# Designing a minibinder against a putative acetyltransferase

The target is a putative acetyltransferase from Atlantibacter.

Target sequence: MRIIALNASTLPIYCRELSTVLLDAQASGNLSGFPSSLSQEAAESTFYRLRDAISKHETLIWIARDESGVVGYARLDLCADTDGHNRAEIKGLMVHRRARRKGVGKLLIQTLEEAALRTRRGLLFLDVQAGTAGEAFWRAVGYRCLGELPDYVSSSDGYCRPAVIYYKRLFVASPYPRAVAS

Starting minibinder: SMLPMLREALASPDWKKDLKSFLKAFKNAYKFYMKYGSEKDKKEFEEELKQVMKEVKEGVKANQ

Here is the predicted structure of the unmutated complex.
Amino acid sequence: MRIIALNASTLPIYCRELSTVLLDAQASGNLSGFPSSLSQEAAESTFYRLRDAISKHETLIWIARDESGVVGYARLDLCADTDGHNRAEIKGLMVHRRARRKGVGKLLIQTLEEAALRTRRGLLFLDVQAGTAGEAFWRAVGYRCLGELPDYVSSSDGYCRPAVIYYKRLFVASPYPRAVAS
Amino acid sequence: SMLPMLREALASPDWKKDLKSFLKAFKNAYKFYMKYGSEKDKKEFEEELKQVMKEVKEGVKANQ
């Protein structure tokens, strides 16, 4: 098992395999933020379009590879807002069903968090569809539940579903001094 | 740019195998640039293709 950071030049090499991992996640019902009926070509195009964000240093992407090929993916979006340089959003984590329960997801997140530290991002956050196995995963890797947003996830069946927001403080960057009555 | 990958492959002790792997990866990238790329992306990739072909030719000759 190897974790590989992608750049704008290397991402196209893996777009087909990434689309396969995405479609596997959709078939298992564990993916939010994507239409559940994406074609292979639509999924490939979705990944190809990330090249621009990577080249602008707005997005970091990793893949997990084993002997069979790409089996995992993680994405970190670095907030570009002038008041947001300490935060980053985890915009995707997928592990193909053939590689699940082997620590691949944990290894991807560990790698992502190391990069967040190198880019001085002390606050990480994400959303996951409420009531899915993803919640247990995020808690197991040390993320805390902030709360639930209703009607956050639009599903292909016409229903909107809630998402839960999770976060983790990797460090406290330049903390605001407060008077403490003790 | 994929040129650093090419240069690493050509410098490898097993450069023939690593060059084959690089060319397969480069061909896959080419397919996606041509299928999904903007005209700017395609133009940039075509310039990289010219340089890759030049360095492959020179690197193969230097390793023989």
């Amino acid at each position: 098992m190897r974790i590989i950071a992608l750049n704008a030049s290397t991402l196209p090499i893996y777009c087909r395999e990434l689309s396969t991992v995405l479609l596997d996640a959709q078939a298992s019902g564990n993916l939010s933020g994507f239409p559940s009926s994406l074609s292979q070509e639509a999924a490939e195009s979705t990944f190809y379009r990330l090249r621009d964000a990577i080249s602008k240093h707005e997005t970091l992407i990793w893949i997990a590879r084993d002997e069979s090929g790409v089996v995992g993916y993680a994405r970190l979006d670095l907030c570009a807002d002038t008041d947001g340089h300490n935060r980053a959003e985890i915009k995707g984590l997928m592990v193909h069903r053939r590689a699940r329960r082997k620590g691949v997801g944990k290894l991807l997140i560990q790698t992502l968090e190391e990069a967040a530290l190198r880019t001085r991002r002390g606050l990480l956050f994400l959303d996951v569809q409420a009531g899915t196995a993803g919640e247990a995963f995020w808690r197991a890797v040390g993320y805390r539940c902030l709360g639930e947003l209703p009607d956050y996830v639009s599903s292909s069946d016409g229903y909107c579903r809630p998402a839960v927001i999770y976060y983790k403080r990797l460090f406290v960057a330049s903390p605001y001094p407060r008077a403490v009555a003790s | 740019s994929m040129l650093p990958m090419l240069r690493e492959a050509l410098a490898s002790p097993d450069w023939k195998k690593d060059l084959k792997s690089f060319l397969k990866a480069f061909k896959n990238a080419y397919k996606f640039y041509m299928k999904y790329g903007s005209e700017k992306d395609k133009k940039e990739f075509e310039e990289e293709l010219k340089q890759v072909m030049k360095e492959v030719k020179e690197g193969v000759k230097a390793n023989q």

Every structure here is computed, and every change in binding is a prediction rather than a measurement.

## Helix 2 and the loop that follows it

Problem: The starting sequence is the first working design. What happens with G37→M, in the binder's loop after helix 2?

Solution: Affinity is expected to fall sharply, so glycine stays. G37 only grazes target Y48, yet with methionine the binder cannot be placed reliably. The loop may need glycine's flexibility or its small size.

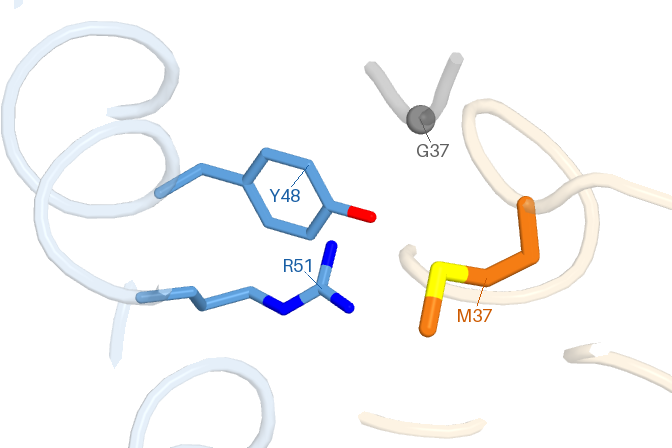
G37→M near target Y48 and R51, with the old side chain in gray, the new one in orange and target residues in blue. Each close-up shows one of several predicted models, with close polar atoms joined by dashes; the text goes by what most predictions agree on, which may be fewer bonds.

Problem: How does A25→T, within helix 2, affect binding?

Solution: The predicted effect is strongly negative, and alanine is retained. A25 rests against target I13, whereas the threonine design has no dependable bound model. A branched, partly polar side chain probably fits poorly against this hydrophobic residue.

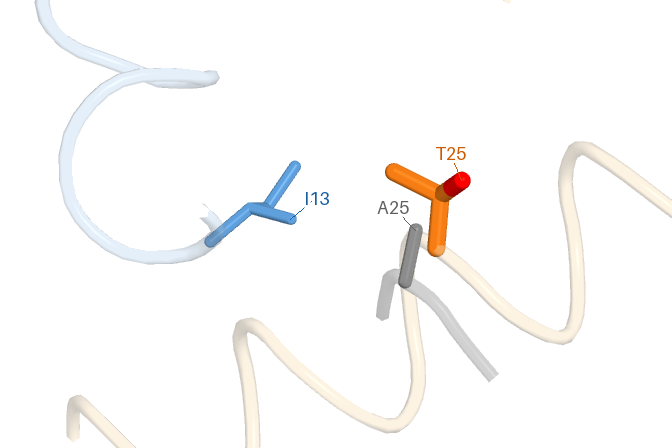
A25→T beside target I13.

## Helix 1

Problem: What does M5→Q do in the binder's first helix?

Solution: It is expected to reduce affinity, so M5 remains. Methionine lies against target I13, while glutamine loses that contact and only brushes target N7 and T10. A polar amide seems a poor replacement for the nonpolar chain covering I13.

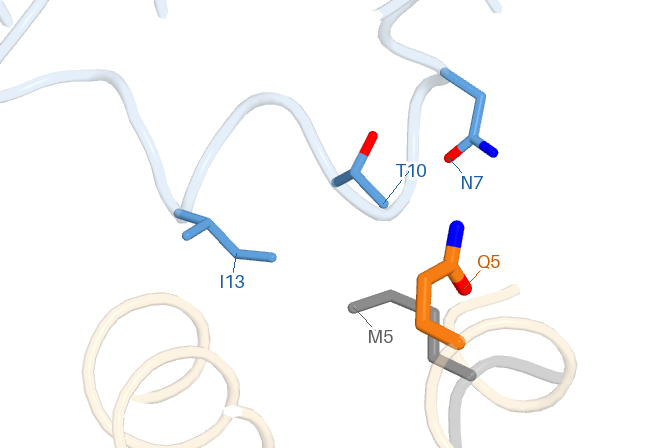
M5→Q with target N7, T10 and I13.

Problem: In the same helix, what follows from M2→L?

Solution: Leucine is expected to enhance affinity and enters the working design. It keeps methionine's contacts with target S9 and I13 and adds T10. Its branched, less flexible side chain may fill this patch more snugly.

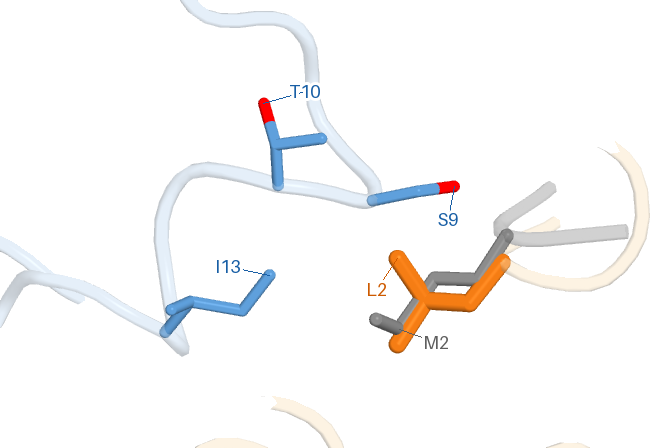
M2→L with target S9, T10 and I13.

## The end of helix 2 and the N-terminus

Problem: Y36→F removes a hydroxyl from helix 2. Does binding change?

Solution: Predicted affinity is about the same, and tyrosine stays. Y36 hydrogen-bonds to target E44 and the backbone of E41. Phenylalanine cannot, but still lies against E44, S45 and Y48, and also E41. Binder K35 loses its salt bridge to target E41, and binder D41 its hydrogen bond to target Y48. The ring's packing appears to matter more than these polar links.

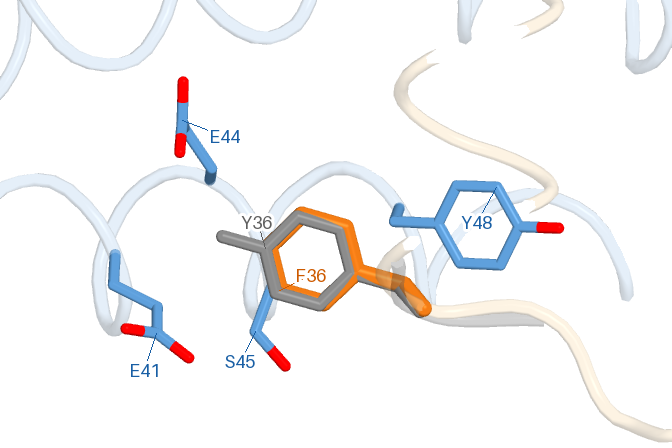
Y36→F among target E41, E44, S45 and Y48.

Problem: What is the effect of S1→T at the binder's N-terminus?

Solution: The predicted effect is neutral, so serine is kept. Both residues hydrogen-bond to target S9 through their own backbone, a contact that the extra methyl group leaves intact.

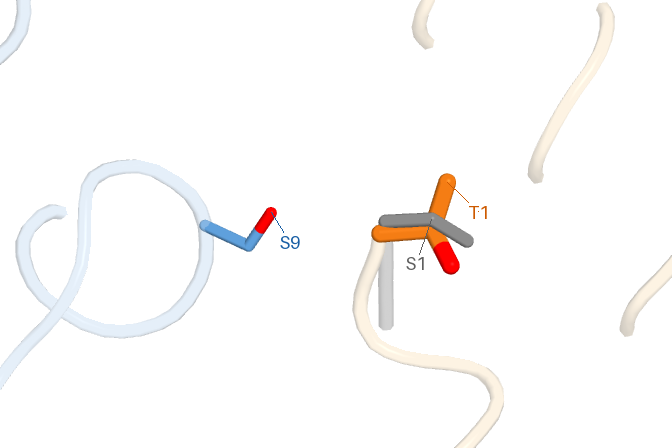
S1→T beside target S9.

Problem: Y33→N trades a ring in helix 2 for a short amide. How does this design fare?

Solution: The predicted effect is positive, and N33 is carried forward. Tyrosine lies against target P12, Y48 and R51. Asparagine gives up R51, keeps the other two and hydrogen-bonds to Y48, while binder D41 loses its own bond to that residue. A compact polar group may be the better partner for Y48.

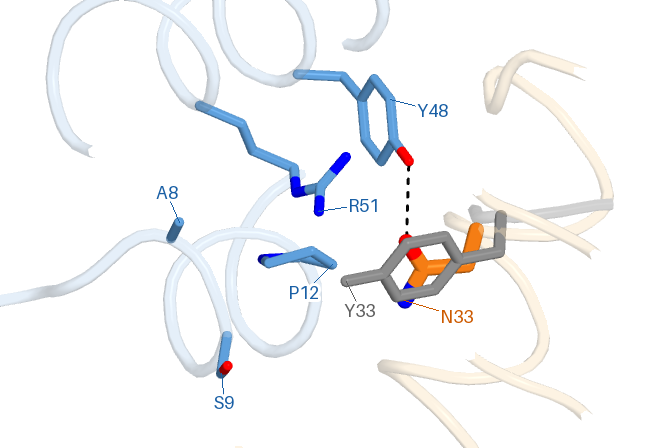
Y33→N with target A8, S9, P12, Y48 and R51.

Problem: What about N33→L, similar in size but nonpolar?

Solution: It is expected to reduce affinity greatly, so N33 stays. Leucine loses the contact with target P12 and the hydrogen bond to Y48, which it now scarcely reaches. Binder N28 also parts from target I13. Since tyrosine outperforms leucine too, this position seems to favor a side chain with a polar group.

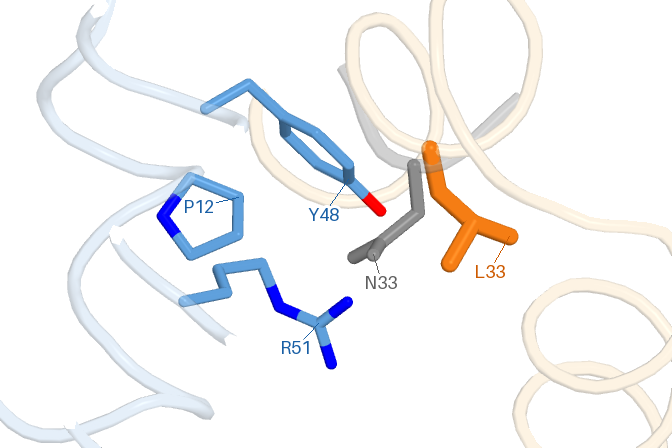
N33→L near target P12, Y48 and R51.

Problem: Back at the N-terminus, what does S1→A do?

Solution: The predicted effect is negative, and serine remains. The backbone hydrogen bond to target S9 survives, so the contacts do not explain the loss. The hydroxyl shared by serine and threonine might stabilize the start of helix 1.

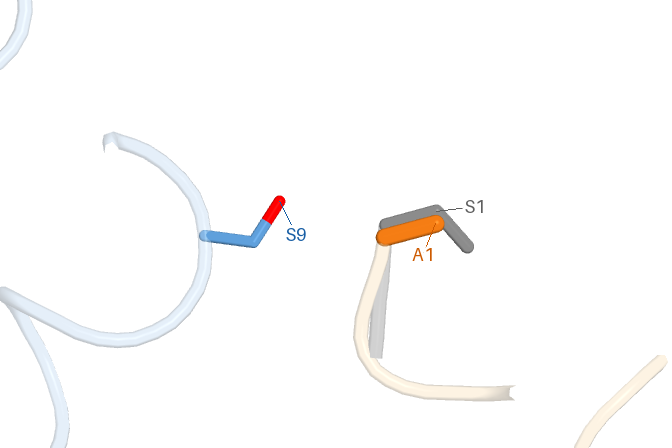
S1→A beside target S9.

Problem: Y36→H puts a different ring in helix 2. What is the result?

Solution: A large reduction in affinity is expected, and Y36 is retained. Tyrosine spans target E41, E44, S45 and Y48, but histidine yields no trustworthy bound arrangement. Because phenylalanine is tolerated, the likely need is for a ring larger and more hydrophobic than histidine's.

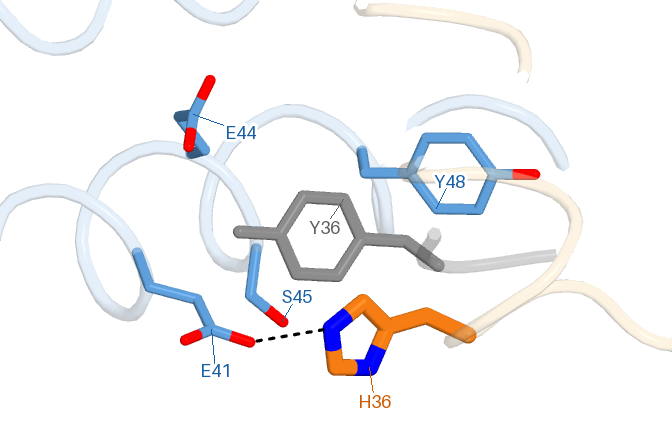
Y36→H among target E41, E44, S45 and Y48.

Problem: One helical turn earlier, how does F32→M affect the design?

Solution: It is expected to enhance affinity, and M32 joins the working design. Methionine keeps the contacts with target P12, C15 and E44 and exchanges R16 for Y48. Binder A29 now meets target P12 and I13, although binder N33 leaves P12 and binder K35 loses its salt bridge to target E41. The flexible chain may let helix 2 settle more comfortably.

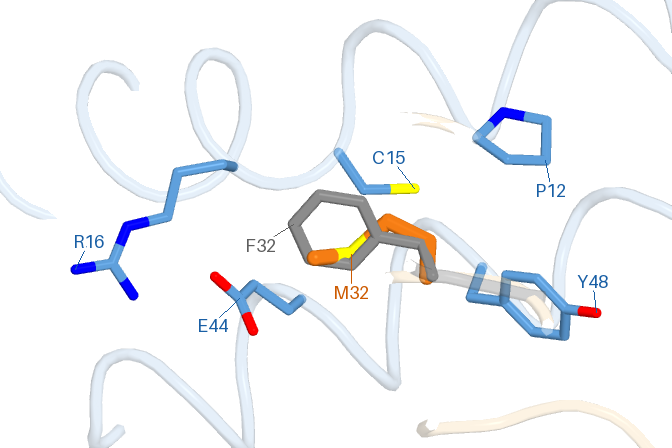
F32→M with target P12, C15, R16, E44 and Y48.

Problem: Next door, N33→D introduces a negative charge. What happens?

Solution: Little change in affinity is predicted, so asparagine stays. Aspartate preserves the hydrogen bond to target Y48 but not the packing against it. This suggests that, for a short side chain here, the bond counts for more than the charge.

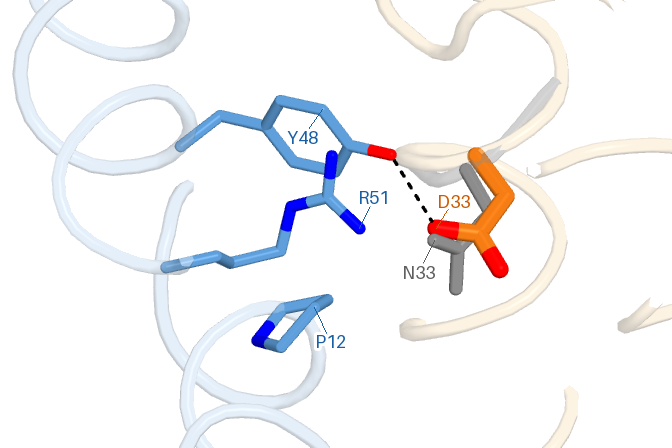
N33→D near target P12, Y48 and R51.

## Helices 1 and 3

Problem: How does binding respond to L2→E in helix 1?

Solution: Glutamate is expected to reduce affinity, and leucine is kept. Of leucine's partners on the target, S9, T10 and I13, only S9 remains, and binder A29 loses touch with target P12. A charged group is probably ill suited to covering I13.

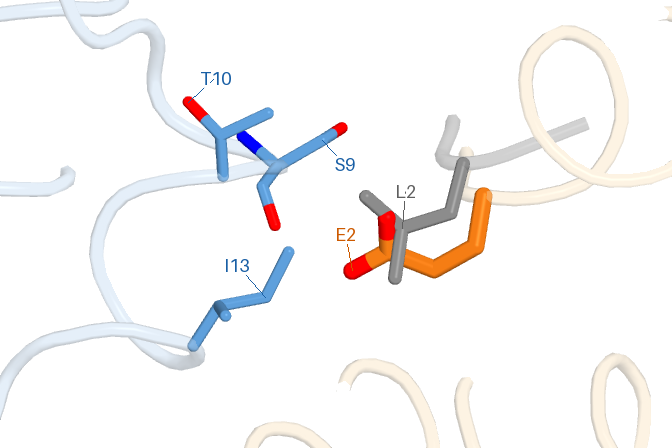
L2→E with target S9, T10 and I13.

Problem: And what of the uncharged counterpart, L2→Q?

Solution: The predicted effect is also negative, leaving L2 in place. Glutamine hydrogen-bonds to the backbone of target S9 but gives up leucine's packing. Both polar substitutions thus point to lost hydrophobic contact, rather than charge alone, as the cost.

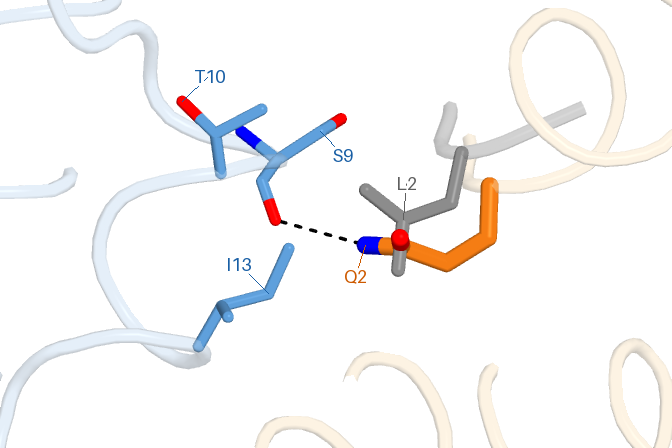
L2→Q with target S9, T10 and I13.

Problem: D41→N removes a charge from the binder's helix 3. What follows?

Solution: Predicted affinity is essentially unchanged, and aspartate stays. Its salt bridge with target R51 becomes a hydrogen bond, which apparently serves about as well.

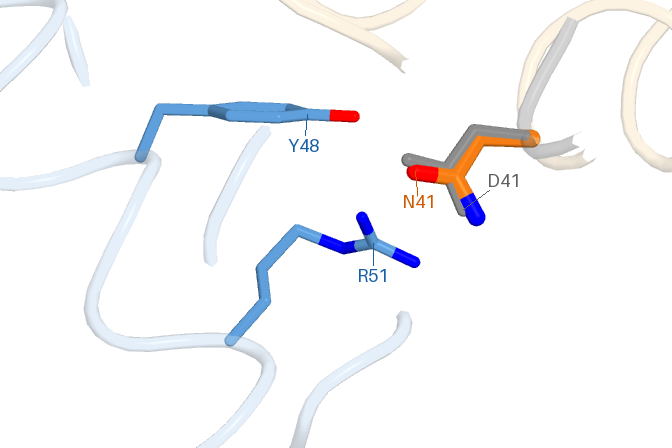
D41→N near target Y48 and R51.

## The whole interface

The best design overall carries M2→L, Y33→N and F32→M. It is expected to bind far more strongly than the start, and its interface is modelled with confidence.

Final minibinder: SLLPMLREALASPDWKKDLKSFLKAFKNAYKMNMKYGSEKDKKEFEEELKQVMKEVKEGVKANQ

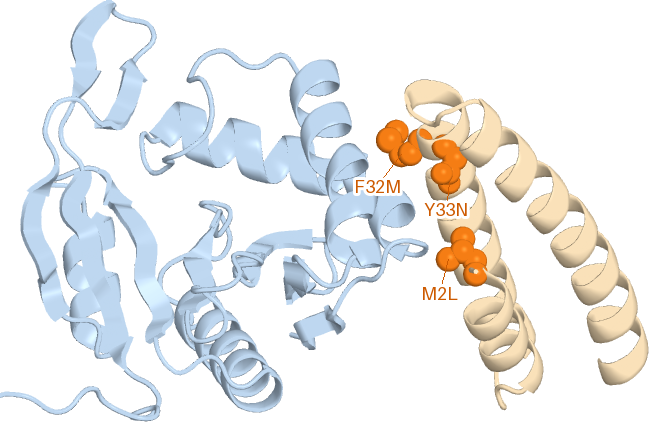
The final complex, with the target in pale blue, the binder in pale orange and side chains that differ from the start as orange spheres.

Around target I13, the predictions favor nonpolar binder side chains: leucine at position 2, methionine at 5 and a small alanine at 25, with A29 reaching both P12 and I13. Toward target E44 and Y48, they favor flexible methionine at binder position 32, a short hydrogen-bonding residue such as asparagine or aspartate at 33, and tyrosine or phenylalanine at 36.

Elsewhere on the binder, they accept serine or threonine at position 1, and aspartate or asparagine at 41, opposite target R51. They weigh against alanine at 1 and polar side chains at 2 or 5, and most heavily against threonine at 25, leucine at 33, histidine at 36 and methionine in place of the loop glycine at 37.